# Minibinder variants against a bacterial DUF6036 domain-containing protein

The target is a DUF6036 domain-containing protein from bacteria.

Target sequence: MRNALDKSGLKKFMRAIAASAPTRGHYRIYITGGGTAVEMGWRESTLDVDLSVDREDVLRDVQAIKEKLNINIELASPADFVPALPGSDDRHVHILTLQNVSFYHYDPYGQFLSKVVRGFEKDLRDADSLIRSGLVVPERMKSLLGRIPKEIYQKYPNLSPSAVERAVLKYLERYPTG

Starting binder sequence: GLSPREQIRQSLRDLHRKVRAFYRRAGIPPTPEDEARAAERSLRFALHLARKLGLSPAEAREIVEEVKREQ

Here is the predicted structure of the unmutated complex.
């Protein structure tokens, strides 16, 4: 049985990971989903934190840490479900750096796209929070969406570029343009 | 235990289910262009899986048609 993770628990997790990380080089960890929502204060807690990493050995003690803190951490990225947007690496939002480990929110535009494409009620509430917080600007989301190379969609056979564009544009109608 | 052919069949059924769910949750109808291209996506996906599983392109095409007839 896993505890719901709040912002304090997320910080404890980040400290534990950084303390156990290999000491050579630099490590980058990208948090998505419920982890972003809790860290940003949109939700008080979450049962799921998804993360991805640039170098997997930073997670060498993750099972022990998950057990000690009684939390659920999954390896997952929005890029597993939707195409990465152009320039995604430059849009990750820095949270903090502990020793040689830097923690980021994964590109908010990529998170937004993943949530709108999934489309469950809780996903759409998170997508709304991304816009209302200012992390995702609707006009920039539209621009980035149009710049995804069409061949990338071959990795996502359930998605078509035109259908994804229509779904995002329909969702964005909720927000005034002026 | 599934044979390579059955693995491709199940993957195609899962793909079609995901596509239907996407349109349903997004509240957008498929356009005629979307429908015209659906066969292309199914075939491309089946050819990809067949390559990985050691089946010929002809076998992939047969499986696509078999699954299409079920639906």
């Amino acid at each position: 049985m896993r505890n719901a993770l709040d912002k304090s628990g997320l910080k404890k997790f980040m400290r534990a990971i950084a303390a156990s990380a290999p000491t050579r080089g630099h490590y980058r960890i990208y948090i998505t989903g419920g982890g972003t929502a809790v860290e940003m204060g949109w939700r008080e807690s979450t049962l799921d934190v998804d993360l991805s990493v640039d170098r997997e050995d930073v997670l060498r003690d993750v099972q022990a840490i998950k057990e000690k803190l009684n939390i659920n951490i999954e390896l997952a990225s929005p890029a597993d479900f939707v195409p990465a947007l152009p320039g995604s690496d430059d849009r990750h939002v820095h949270i903090l750096t502990l020793q040689n480990v830097s923690f980021y929110h994964y590109d908010p535009y990529g998170q937004f796209l993943s949530k709108v494409v999934r489309g469950f009620e809780k996903d759409l509430r998170d997508a709304d929070s991304l816009i209302r917080s200012g992390l995702v600007v609707p006009e920039r989301m539209k621009s980035l969406l149009g710049r995804i190379p069409k061949e990338i969609y071959q990795k996502y056979p359930n998605l078509s570029p035109s259908a994804v564009e229509r779904a995002v544009l329909k969702y964005l109608e909720r927000y005034p343009t002026g | 235990g599934l044979s390579p052919r059955e693995q491709i069949r199940q993957s195609l059924r899962d793909l079609h289910r995901k596509v239907r769910a996407f349109y349903r949750r997004a509240g957008i109808p498929p356009t005629p262009e979307d429908e015209a291209r659906a066969a292309e996506r199914s075939l491309r996906f089946a050819l990809h899986l067949a390559r990985k599983l050691g089946l010929s392109p002809a076998e992939a095409r047969e499986i696509v048609e078999e699954v299409k007839r079920e639906q």

All structures and binding outcomes here are computed predictions, not measurements.

## Helix 1 and the loop after it

The first step, V19D, replaces a valine in the binder's helix 1 that rests against target Asn158. The swap is a predicted loss for binding. The variant has no reliably modelled pose, so its contacts are unknown, but partly burying a charge in place of a small hydrophobic group is probably costly.

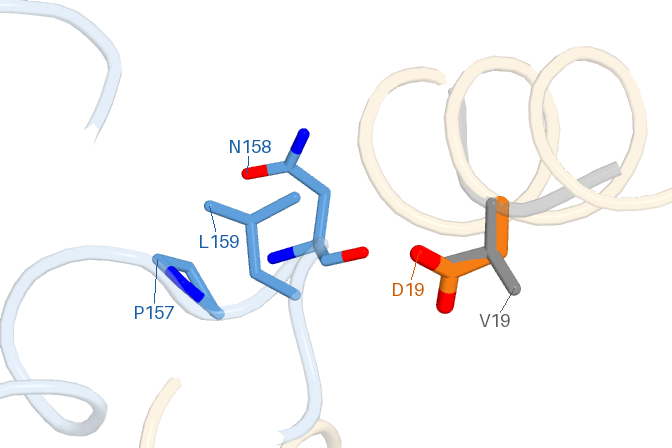
V19D overlaid on the earlier pose near target Pro157, Asn158 and Leu159, with the old side chain gray, the new one orange and target residues blue. Each close-up shows one of several predicted models, with close polar atoms joined by dashes; a bond that most other predictions lack is treated as absent in the text.

The next step pairs V19R with Y23L, changing the binder residues that touch target Asn158 and Ala163, respectively. Predicted binding falls below that of the best design so far, still the starting sequence. No dependable complex emerges, and this step alone cannot divide the blame between the swaps.

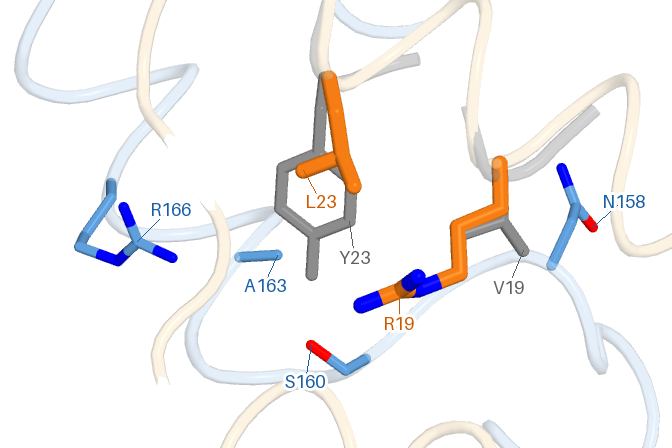
V19R and Y23L overlaid on the earlier pose, with target Asn158, Ser160, Ala163 and Arg166.

L15E changes a helix 1 leucine that lies against target Pro157 and Asn158. The computed consequence for complex formation is a loss. The binder's placement becomes uncertain; a carboxylate is plausibly a poor partner for the nonpolar proline ring.

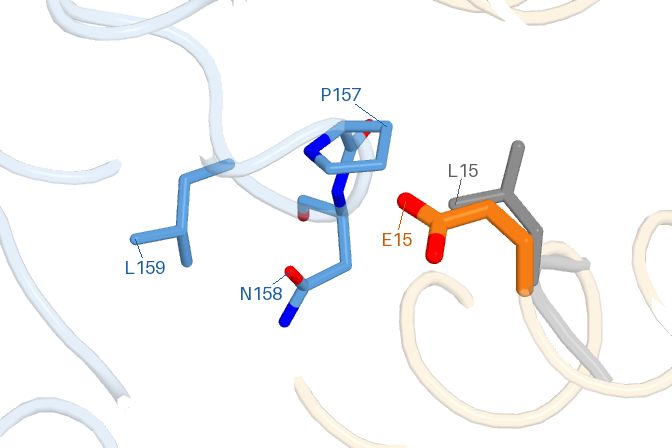
L15E overlaid on the earlier pose, with target Pro157, Asn158 and Leu159.

Y23M and P29Y come together. Binder Tyr23 contacts target Ala163, while Pro29, in the binder's loop, hydrogen-bonds through its backbone to target Arg166. With both swaps, modelled binding drops. There is no trustworthy pose to show which one matters.

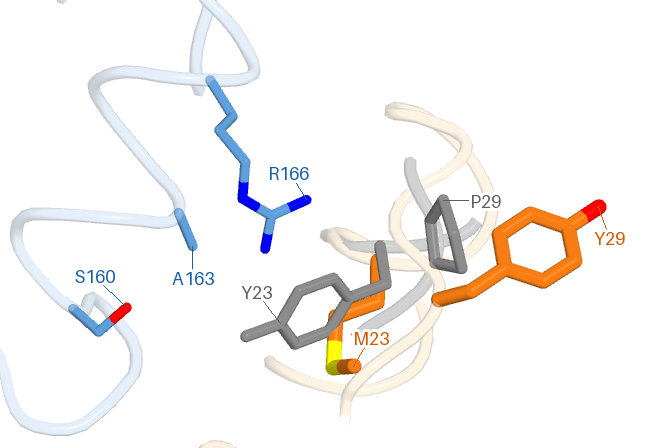
Y23M and P29Y overlaid on the earlier pose, with target Ser160, Ala163 and Arg166.

Y23L, now alone, replaces the aromatic ring beside target Ala163 with a shorter, branched side chain. The change hurts predicted binding, and the starting sequence stays in place. The pose is again unresolved. Every variant with leucine or methionine here fares worse, suggesting that hydrophobicity alone does not replace tyrosine's shape and reach.

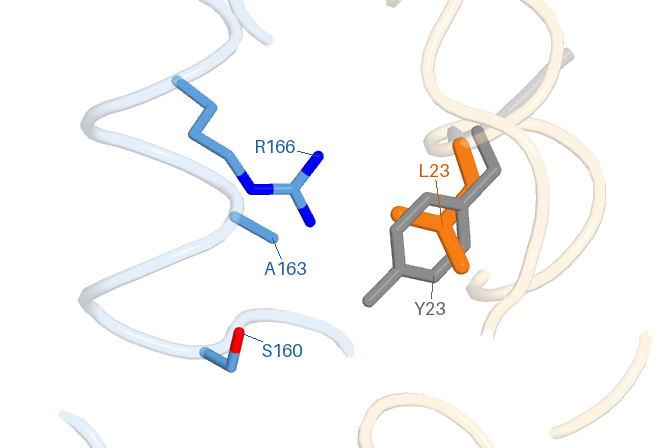
Y23L overlaid on the earlier pose, with target Ser160, Ala163 and Arg166.

## Helix 2 and the connecting loop

R37W replaces an arginine in the binder's helix 2 that makes no lasting contact with the target. The swap is a large predicted gain for binding and is carried forward. Trp37 lies against target Tyr153, Leu159, Ser160 and Pro161, and binder Asp34 gains a hydrogen bond to target Ser160. The broad, rigid indole probably covers a surface that the flexible arginine leaves unused.

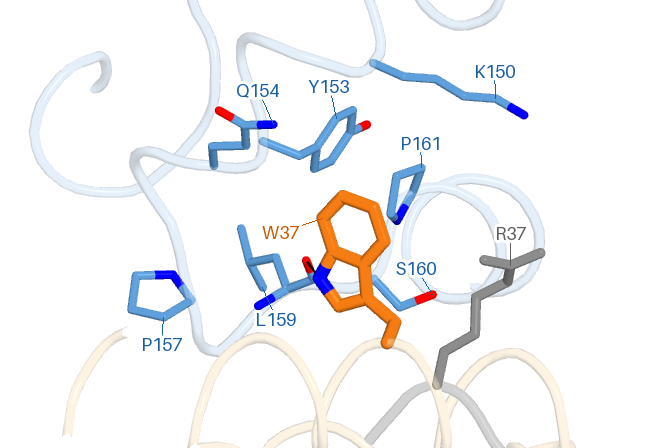
R37W among target residues including Tyr153, Leu159, Ser160 and Pro161.

D34I changes the helix 2 aspartate that hydrogen-bonds to target Ser160 and forms a salt bridge with target Arg166. Computed binding comes out far below that of the best design so far. The variant cannot be placed with confidence. Isoleucine's side chain can make neither polar interaction, which likely explains the loss.

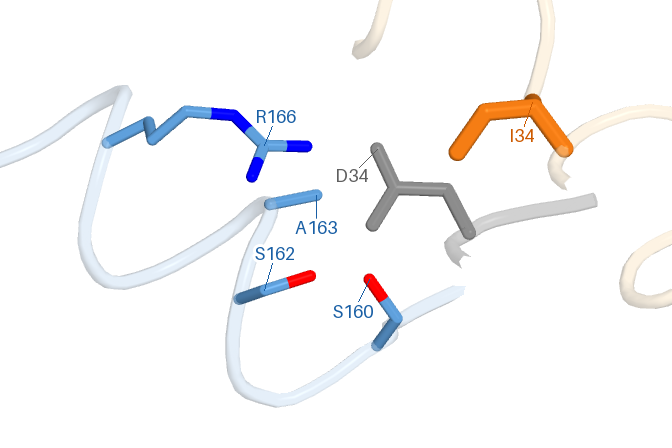
D34I with target Ser160, Ser162, Ala163 and Arg166.

P29E and T31L both alter the binder's loop, where the Pro29 backbone bonds to target Arg166 and Thr31 only grazes that residue. The predicted effect on complex formation is a gain, and both swaps are kept. Glu29 retains the backbone bond, Leu31 settles against the arginine, and binder Glu33 and Asp34 pick up hydrogen bonds to target Ser162. Leucine may cover the arginine's aliphatic stem while glutamate complements its charge, but neither swap is tested alone.

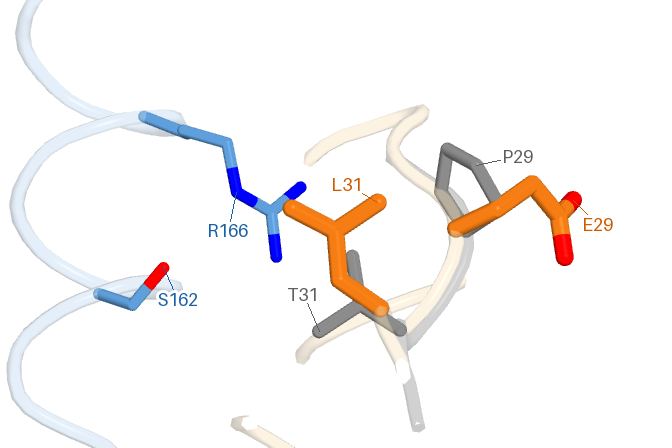
P29E and T31L with target Ser162 and Arg166.

## The basic side chains of helix 1

K18Q removes the charge from a binder lysine that just brushes target Asn158. Modelled binding holds roughly steady, and Lys18 stays. Glutamine makes the same glancing contact, so this position seems to contribute little.

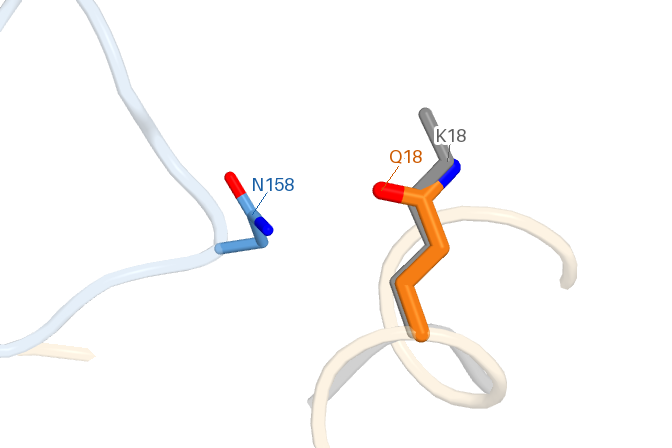
K18Q beside target Asn158.

R25Q replaces a binder arginine that hydrogen-bonds to the backbone of target Arg118 and leans on target Phe120. The change hurts predicted binding. Gln25 still touches the phenylalanine but loses the hydrogen bond, probably because it lacks arginine's reach.

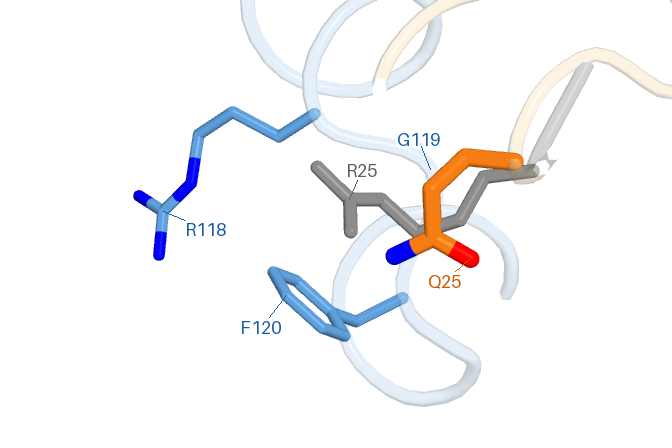
R25Q with target Arg118, Gly119 and Phe120.

R25G removes that same side chain, while the accompanying E33K reverses the charge of a helix 2 glutamate bonded to target Ser162. The pair is a large loss for computed binding. Gly25 scarcely reaches target Gly119, Lys33 touches target Ser162 without a hydrogen bond, and binder Asp34 loses its bond to the backbone of target Ala163. Weakening two separate parts of the interface may explain the size of the drop, though each swap's share is unknown.

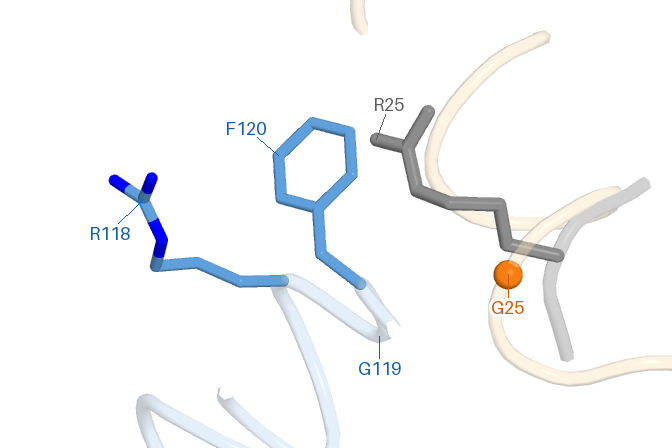
R25G with target Arg118, Gly119 and Phe120.

## Along the target from Tyr153 to Arg166

R41M changes a helix 2 arginine that lies against target Gln154 and Pro157 and hydrogen-bonds to the glutamine's backbone. Predicted binding improves on the best design so far, and the swap is carried forward. Met41 keeps both packing contacts without the hydrogen bond, and binder Arg44 comes into contact with target Gln154. This site appears to reward nonpolar packing, perhaps because methionine sheds water more cheaply than arginine.

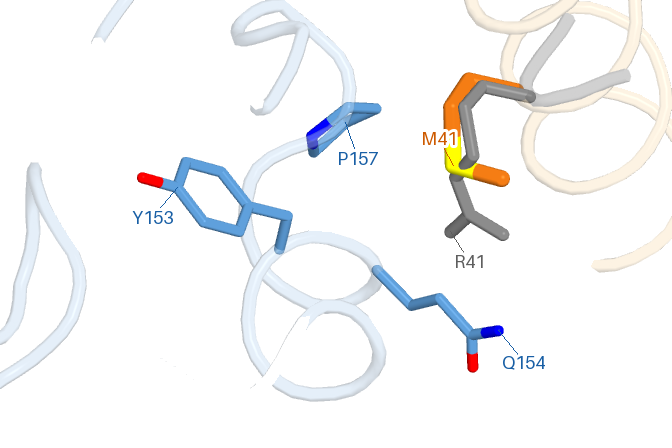
R41M with target Tyr153, Gln154 and Pro157.

D34S shortens the binder aspartate that now hydrogen-bonds to target Ser160, Ser162 and the Ala163 backbone, and pairs with target Arg166. The modelled consequence for complex formation is a large loss. Ser34 keeps the bonds to both serines, but the backbone bond and salt bridge disappear. Binder Glu33 also loses target Ser162, and binder Arg44 loses target Gln154. A hydroxyl apparently cannot hold this network together as the carboxylate does.

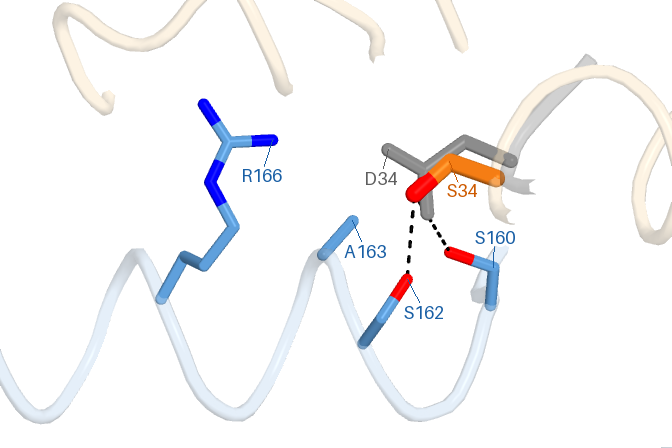
D34S with target Ser160, Ser162, Ala163 and Arg166.

L15Y puts an aromatic ring in place of the binder leucine touching target Pro157 and Asn158. Computed binding stays about level, so Leu15 remains. Tyr15 keeps both contacts, and it and binder Trp37 each gain a hydrogen bond to the backbone of target Pro157. The contacts do not explain why these additions bring no benefit.

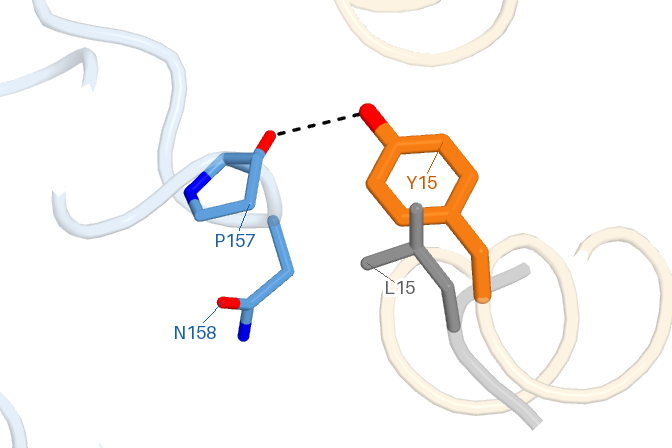
L15Y with target Pro157 and Asn158.

D34Q and W37N alter helix 2 together. Binder Asp34 holds the polar network just described, while Trp37 contacts target Tyr153, Gln154, Ser160 and Pro161 and bonds to the backbone of target Leu159. The combined change badly hurts predicted binding and is not kept. No reliable pose remains. Losing both the charge and the aromatic surface is the likely cause, though their effects cannot be separated here.

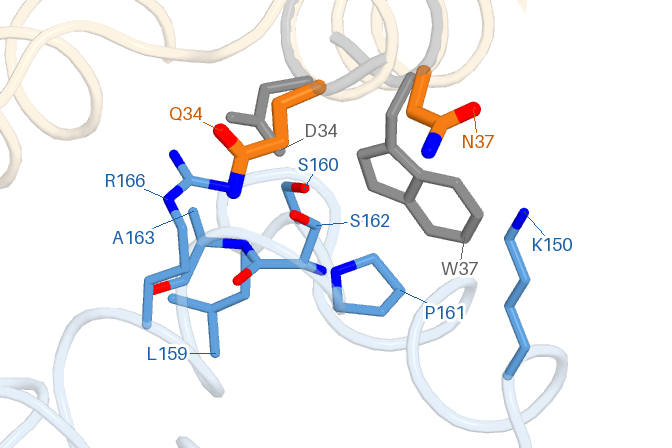
D34Q and W37N overlaid on the earlier pose, with target residues including Leu159, Ser160, Pro161, Ser162 and Arg166.

## The whole interface

The best design overall carries P29E, T31L, R37W and R41M. It is predicted to bind far better than the starting sequence, with a confidently modelled interface.

Final binder sequence: GLSPREQIRQSLRDLHRKVRAFYRRAGIEPLPEDEAWAAEMSLRFALHLARKLGLSPAEAREIVEEVKREQ

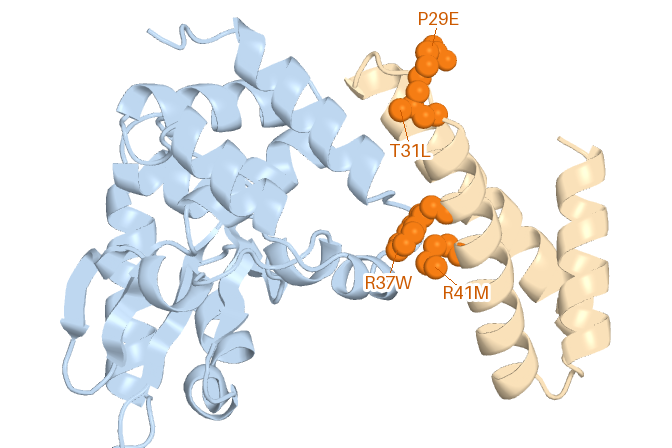
The final complex, with the target pale blue, the binder pale orange and the side chains that differ from the start as orange spheres.

The predictions favor two anchors on the binder's helix 2. Tryptophan at 37 covers the target surface around Tyr153 and Pro161, and aspartate at 34 links target Ser160, Ser162, Ala163 and Arg166. Nearby, methionine at binder position 41 suits target Gln154 and Pro157 better than arginine does. In the binder's loop, Glu29 and Leu31 are favored as a pair beside target Arg166.

On helix 1, the predictions favor leucine or tyrosine at 15, the small hydrophobic valine at 19, tyrosine at 23, and arginine at 25 to reach the target backbone. Position 18 accepts lysine or glutamine. They argue against acidic side chains at 15 or 19, leucine at 23, shortening Arg25 and, especially, trading Asp34 for an uncharged residue.